# Designing a minibinder for an acyl-CoA thioesterase

The target was an acyl-CoA thioesterase from Chloroflexota, a member of an enzyme class that hydrolyses acyl-CoA thioesters.

Target sequence: MTLVTEYVMRVRSTDMDSDRIVNNAHYFEYFQEARLVHLHALGVIGGQRREGDPDRSFTLAETTCTYRSPLRYRDEIVVRAWTKEVRTRSFSLAYEIAISGSDTIVAQGSSAQVWLDQSGKPTPLPDLLRDALQASIDGPGS

Starting binder, 66 residues: MRLRDRARRLAERVAARIPDQLPPGVRVRGRIGRAEVIVRPAPSGRGNRYDVRARGRWFTFLIPPR

Predicted structure:
Amino acid sequence: MTLVTEYVMRVRSTDMDSDRIVNNAHYFEYFQEARLVHLHALGVIGGQRREGDPDRSFTLAETTCTYRSPLRYRDEIVVRAWTKEVRTRSFSLAYEIAISGSDTIVAQGSSAQVWLDQSGKPTPLPDLLRDALQASIDGPGS
Amino acid sequence: MRLRDRARRLAERVAARIPDQLPPGVRVRGRIGRAEVIVRPAPSGRGNRYDVRARGRWFTFLIPPR
């Protein structure tokens, strides 16, 4: 069982470039929001910031995007995220952007997050985060 | 077992993996075999709504906060 989180948004005029389509860099911003939504939906970060919240202790080691269709002002999109892999000090997510209410896939991507201690060194994922990510992809199979 | 009872069990399996109250505007989707579960905040504002699609039919369950 893989839990997929989604949020819906409308493309903003400030996302557009001179060609009146969304600049490719903004797709990574859509992924970033999806990452936060995913972590909130798994219960590992709260709506209110708390001391020691784990969502501020990682860095992106890699992020990718495959662009399949352009996005334009006022397009309504669904941005999906799910956990691909959980390692000792890192985890990877997958992303998909679709036009809301259709089968049309606009983009697909991934990211790898490395957990850091306060000195910036890789450190094991906190138990709460690790367990929630793992549970989101674990389950009695089919 | 009746299809609705299986659908309830699928909803409960997803519920065990997520908070009992999702933030506004957030959906969670899970696929278990050929079935699909979609989770939204409940309309009442308390707990979540679980919609299960199994064998082409939809079943809805409201599960209150723990």

The target site comprised the N-terminal segment and strand from Met1 to Val8, a helix bearing Val37, His40, Ala41 and Leu42, and the C-terminal region around Ala135 and Pro140. The binder faced it with a helix, a loop and its first strand. All structures and binding outcomes here were computed, not measured. Each step mutated the binder's current lead, initially the starting design, and was judged against it.

## The paired strands and adjoining loop

Step 1 made Val14→Ile/Arg29→Gln, and the predicted interface was less stable. In the lead, helix residue Val14 grazed target Met1 and Leu3, while strand residue Arg29 paired backbones with target Val4 and salt-bridged target Glu6. The variant had no reliable pose to explain the loss and was dropped.

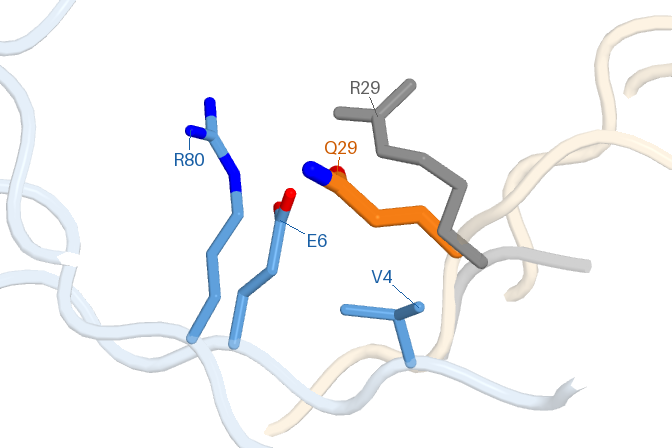
Arg29→Gln laid onto the earlier pose near target Val4, Glu6 and Arg80, with the old side chain gray, the new orange and target residues blue. Here and below, any dashes link polar atoms that lie close in one sampled model; the description keeps to bonds found in a majority of the models.

With Asp5→Glu/Arg29→Ile in step 2, the binder was predicted to bind more readily and became the current lead. Ile29 kept the backbone pairing and packed against target Glu6, while binder Arg31 gained a backbone hydrogen bond to target Thr2. Position 5, in the helix, made no steady contact. Branched isoleucine favors strands, which may have outweighed the lost salt bridge.

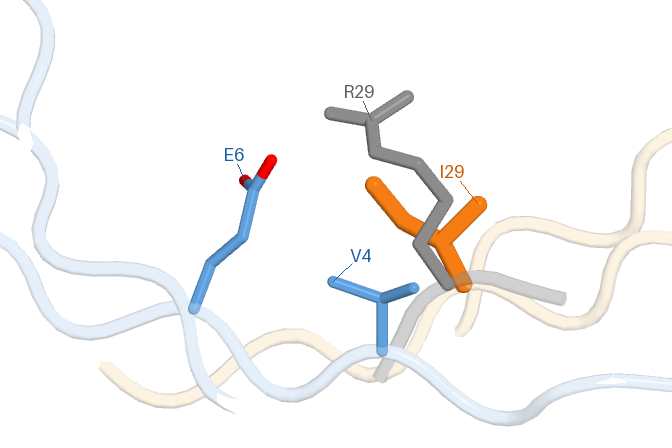
Arg29→Ile beside target Val4 and Glu6.

Step 3 introduced Gly25→Asn, which enhanced predicted binding and was kept. The loop glycine had only brushed the target strand, whereas asparagine packed on target Tyr7 and hydrogen-bonded to the backbone of target Val8 through both main chain and side chain. Extending the pairing apparently outweighed packing lost by binder Pro19 and Leu22.

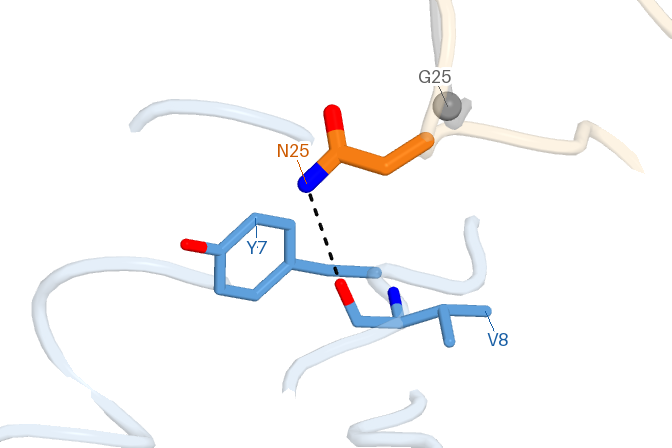
Gly25→Asn beside target Tyr7 and Val8.

For Leu10→Ile/Val28→Leu in step 4, the computed change in binding was a large decrease, and the lead stood. The longer Leu28 turned light strand contacts into packing on target Thr5 and Ala41, while helix position 10 made no steady contact either way. The contacts did not explain the loss.

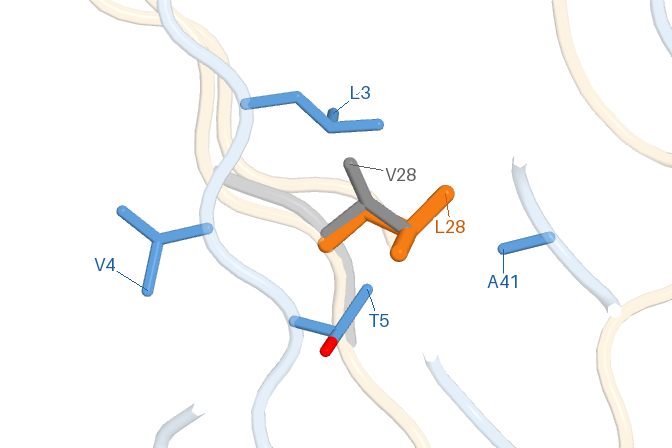
Val28→Leu among target Leu3, Val4, Thr5 and Ala41.

The Val26→Thr/Arg27→Gln/Arg31→Glu variant of step 5 showed much poorer predicted binding and was discarded. In the lead's strand, Val26 packed on target Val37, Arg27 held target Glu6 by backbone pairing and a salt bridge, and Arg31 paired with target Thr2. The variant gave no dependable pose, and no single mutation could be blamed.

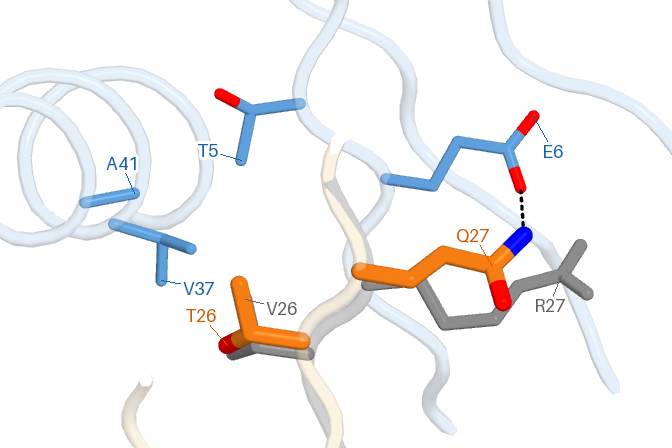
Arg27→Gln and Val26→Thr with target Thr5, Glu6, Val37 and Ala41.

## The helix and its neighbors

In step 6, Arg17→Lys/Leu22→Pro sank predicted affinity far below the current lead, which remained. At the helix end, Lys17 still packed on target Met1 and Ala135 but traded a hydrogen bond to the Ala135 backbone for a salt bridge with target Asp138. Pro22 made no steady contact yet may have strained the loop, since binder Asn25 lost its side-chain bond to target Val8.

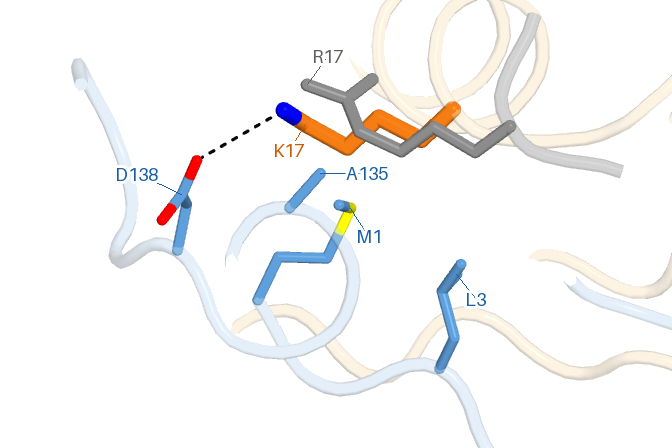
Arg17→Lys near target Met1, Leu3, Ala135 and Asp138.

After Arg17→Leu/Asp20→Asn/Val28→Leu in step 7, the modelled interface was more stable, giving a new lead. Leu17 gave up arginine's hydrogen bond and settled against target Leu3, Ala135, Gly139 and Pro140, a largely nonpolar patch. Loop residue Asn20 packed on target His40 and bonded to its backbone, where aspartate had made no steady contact. Leu28 packed on target Leu3, Thr5 and Ala41. Any of these could have contributed.

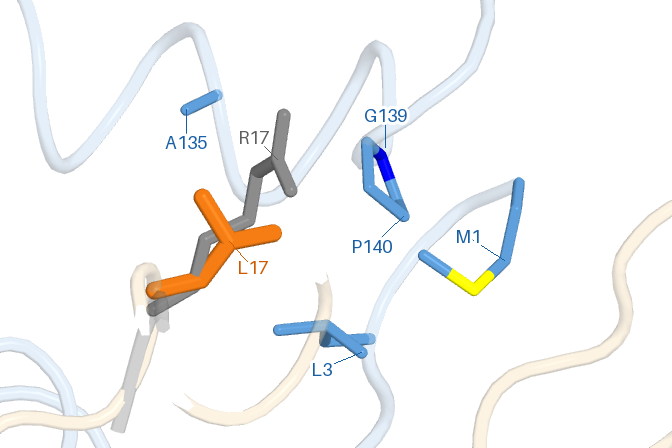
Arg17→Leu among target Met1, Leu3, Ala135, Gly139 and Pro140.

Carrying Leu10→Ile/Gly30→Ala/Arg55→Asp, the step 8 binder was expected to bind far less readily and was set aside. Ile10 lost leucine's light touch on target Pro140, strand residue Ala30 packed on target Met1, and loop position 55 stayed out of contact. Isoleucine suits helices less well than leucine, one possible cost.

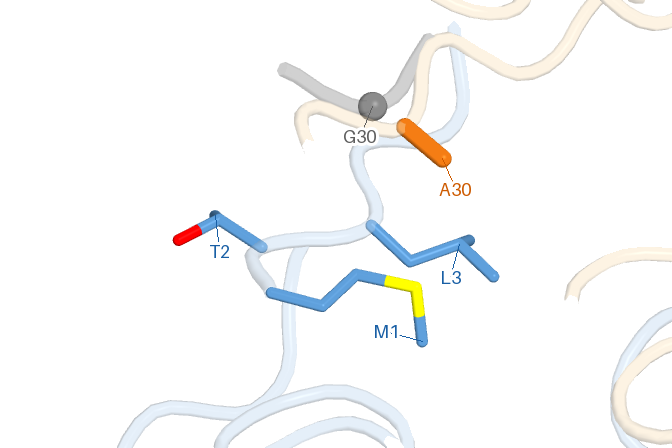
Gly30→Ala near target Met1, Thr2 and Leu3.

Step 9 made Arg13→Ala, with essentially no net effect on predicted binding, so the lead stayed. Alanine packed on target Pro140 as arginine had, suggesting that this helix position needed neither length nor charge.

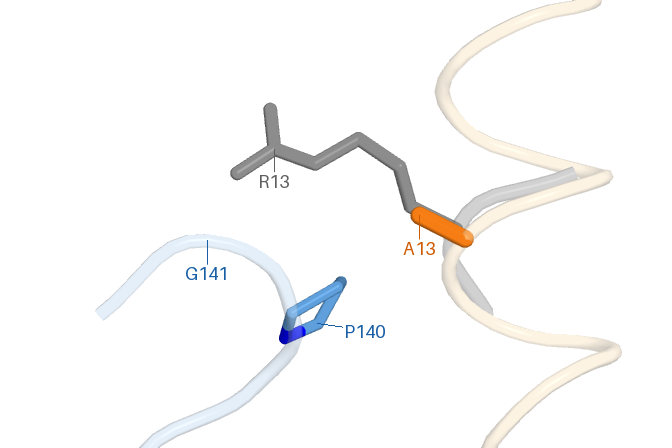
Arg13→Ala beside target Pro140 and Gly141.

For Leu10→Ile/Gln21→Arg/Gly30→Ala in step 10, computed binding decreased sharply, and the variant was dropped. Ala30 again packed on target Met1, but Ile10 and loop residue Arg21 lost light contacts with target Pro140 and His40, respectively. Binder Leu17 also left target Leu3 and Ala135, consistent with a disturbed helix.

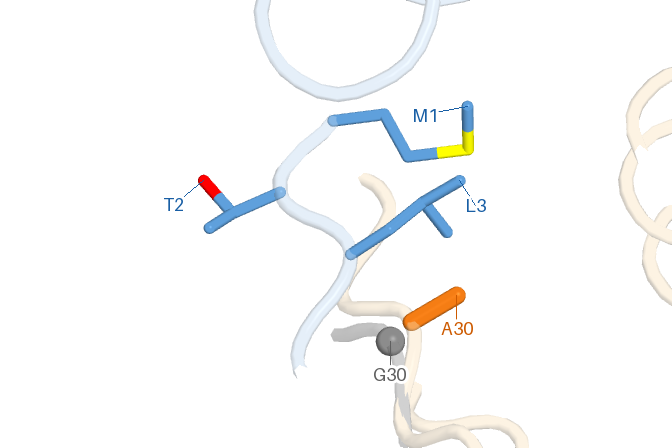
Gly30→Ala with target Met1, Thr2 and Leu3.

The Arg13→Phe/Asn25→Phe/Arg31→Tyr variant of step 11 showed far poorer modelled binding and was not kept. Phe13 spread onto target Met1 and Gly139, and Tyr31 paired with target Thr2 and packed on target Val4. However, Phe25 lost the bonds to target Val8, and binder Asn20 released target His40. The added aromatic packing seemingly could not offset a loosened loop.

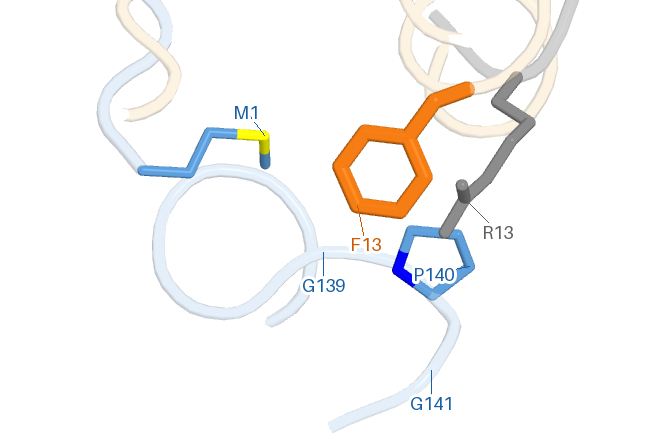
Arg13→Phe near target Met1, Gly139, Pro140 and Gly141.

## Target Glu6 and the flanking surfaces

With Arg27→Met in step 12, predicted affinity fell far below the current lead, which stood. No trustworthy pose emerged. Methionine is long but lacks arginine's charge and hydrogen-bond donors, so leaving target Glu6 without this polar partner was a plausible cause.

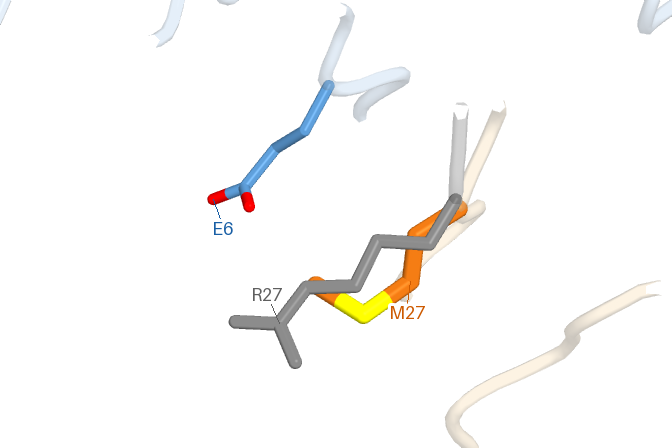
Arg27→Met opposite target Glu6.

After Asn25→Phe/Arg27→Gln in step 13, the predicted interface was about as stable as before, and the lead was retained. Gln27 kept the backbone pairing and replaced the salt bridge with a hydrogen bond to target Glu6. Phe25 kept only the main-chain bond to target Val8. In this combination, a neutral polar partner for the glutamate seemed sufficient.

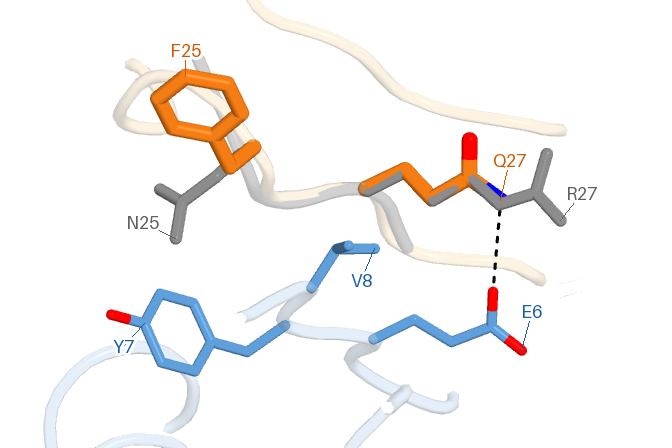
Asn25→Phe and Arg27→Gln along target Glu6, Tyr7 and Val8.

Given Ile18→Leu/Arg27→Lys in step 14, the binder was predicted to bind much less readily and was discarded. Loop residue Ile18 had packed on target Leu3 and Ala41, and Arg27 had salt-bridged target Glu6. With no credible pose the cause stayed unclear, but conserving hydrophobicity and charge was not enough.

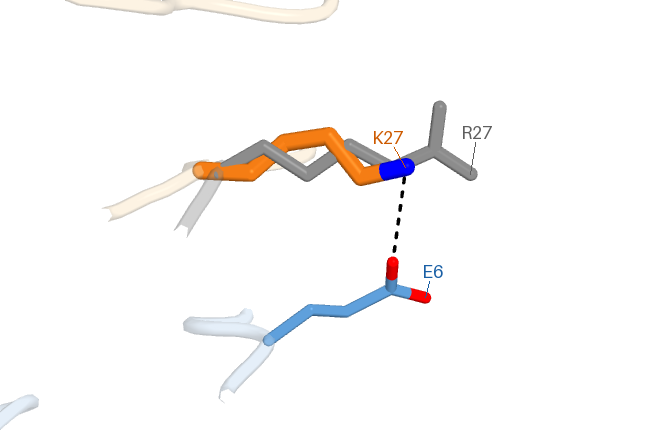
Arg27→Lys opposite target Glu6.

Step 15 made Leu17→Arg/Pro23→Arg, which impaired predicted binding and was not adopted. Arg17 regained its bond to the backbone of target Ala135 but lost packing on target Gly139 and Pro140. Loop residue Arg23 salt-bridged target Glu33, where proline had grazed target Val37. The new polar links apparently did not repay the lost nonpolar packing.

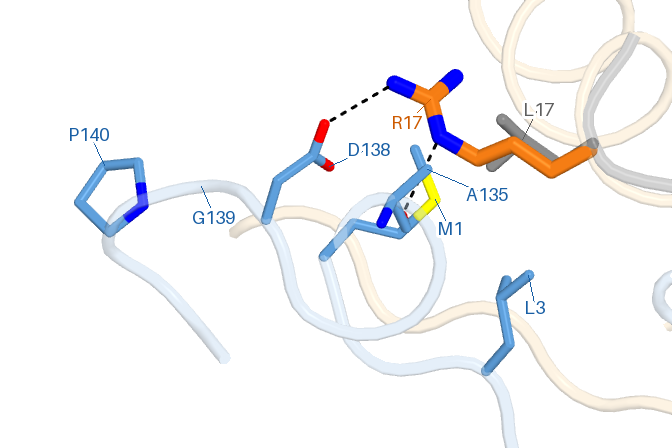
Leu17→Arg near target Met1, Leu3, Ala135, Asp138, Gly139 and Pro140.

For Arg13→Lys/Arg27→Thr/Leu28→Tyr in step 16, computed binding decreased steeply, leaving the lead in place. No pose was convincing. Threonine may have been too short to engage target Glu6, or tyrosine too bulky for leucine's space among target Leu3, Thr5 and Ala41. Position 13, on target Pro140, had already tolerated alanine.

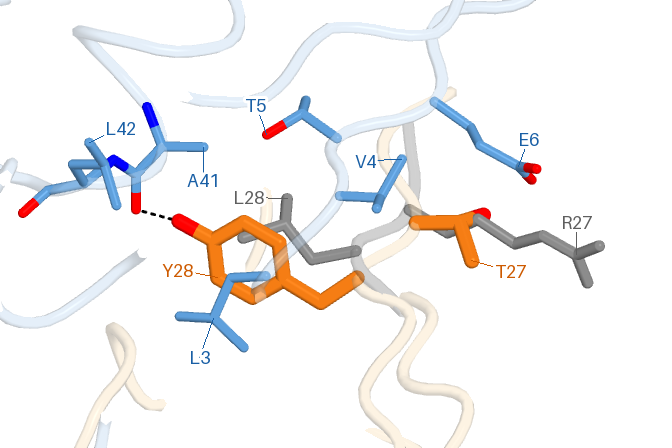
Leu28→Tyr and Arg27→Thr with target Leu3, Val4, Thr5, Glu6, Ala41 and Leu42.

## The target's termini and helix

The Arg13→Tyr/Arg31→Met/Ile32→Val variant of step 17 showed roughly unchanged predicted binding and was not carried forward. Tyr13 added packing on target Met1 and Gly139 and a hydrogen bond to the Gly139 backbone. In the strand, Val32 added contact with target Pro140, while position 31 still only skimmed the target. The extra contacts brought no evident benefit.

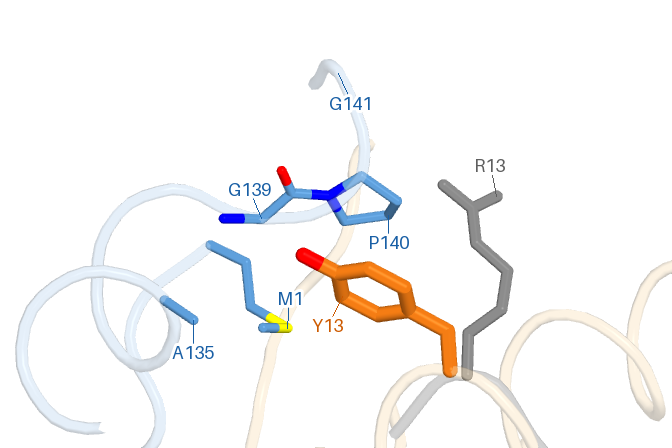
Arg13→Tyr near target Met1, Ala135, Gly139, Pro140 and Gly141.

With Gly30→Ala/Ile32→Asp in step 18, predicted affinity rose above the current lead, and the variant replaced it. Ala30 packed on target Met1, which glycine had only brushed, and Asp32 kept isoleucine's contact there. Binder Leu10 gained packing on target Met1 and Pro140, and binder Val14 on Pro140, although binder Leu28 left target Thr5 and Ala41. The helix seemed better seated, but neither mutation could be credited alone.

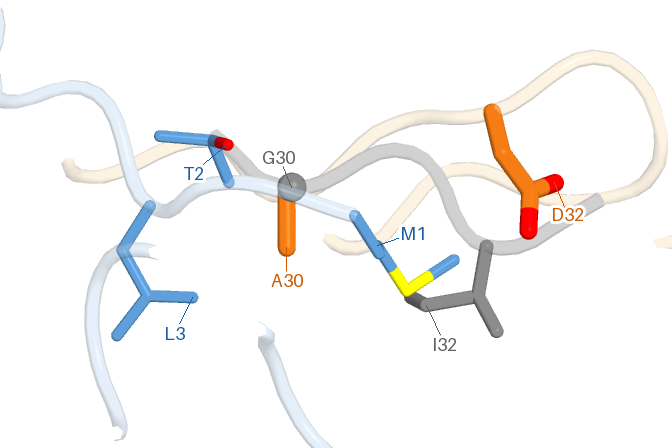
Gly30→Ala and Ile32→Asp near target Met1, Thr2 and Leu3.

After Pro19→Phe/Arg27→His/Ala35→Tyr in step 19, the modelled interface was about equally stable, and the lead was kept. Loop residue Phe19 exchanged packing on target Leu42 for target Gly43, Gln48, Arg49 and Arg50, and bonded to the backbone of target Ala41. His27 retained backbone pairing without the salt bridge, and second-strand Tyr35, like alanine, merely grazed target Met1. Gains and losses may have cancelled.

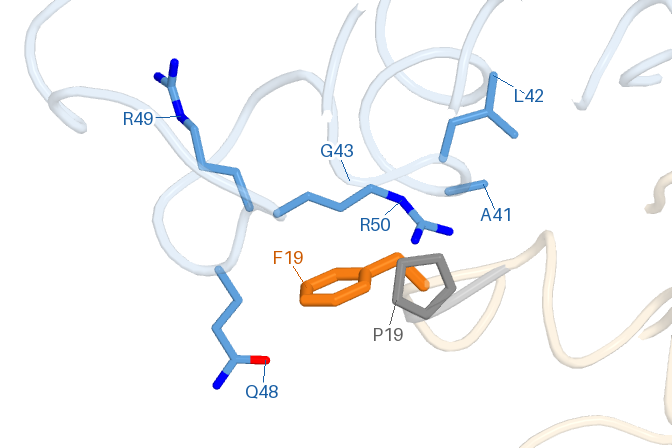
Pro19→Phe among target Ala41, Leu42, Gly43, Gln48, Arg49 and Arg50.

## What the predictions favor

The best design came from step 18 and carried Asp5→Glu/Arg17→Leu/Asp20→Asn/Gly25→Asn/Val28→Leu/Arg29→Ile/Gly30→Ala/Ile32→Asp. It was predicted to bind far better than the start, with a confidently modelled interface.

Final sequence: MRLRERARRLAERVAALIPNQLPPNVRLIARDGRAEVIVRPAPSGRGNRYDVRARGRWFTFLIPPR

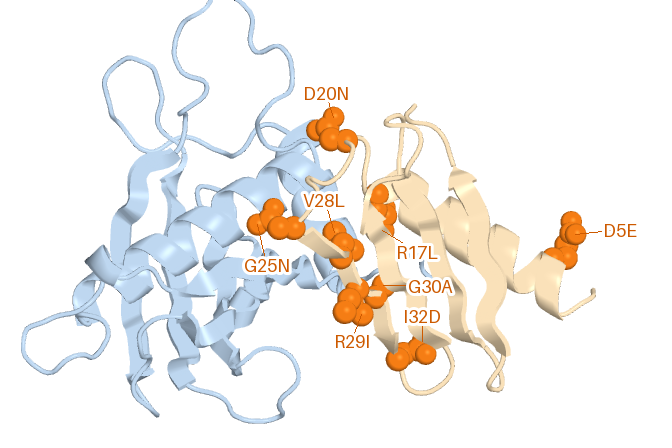
The final complex, with the target pale blue, the binder pale orange and side chains that differ from the start as orange spheres.

The predictions favored a binder that paired with the target's N-terminal strand: Asn25 against target Val8, Arg27 against target Glu6 and Ile29 against target Val4. Only Asn25 was isolated as a gain. At position 27, methionine alone was very costly, whereas polar glutamine and histidine were tolerated in some combinations.

Around that pairing, the models favored aliphatic side chains. Binder Leu10, Val14 and Leu17 covered target Pro140, Ile18 and Leu28 met target Leu3, Val26 met target Tyr7 and Val37, and small Ala30 joined Asp32 at target Met1. Binder Asn20 supplied an amide for the backbone of target His40.

Extra bulk at binder position 13 and new salt bridges from positions 17 or 23 brought no predicted gain in the combinations tried. Besides Met27, the clearest binder residue to avoid was Ile10: though never tested alone, every variant carrying it had far weaker predicted binding.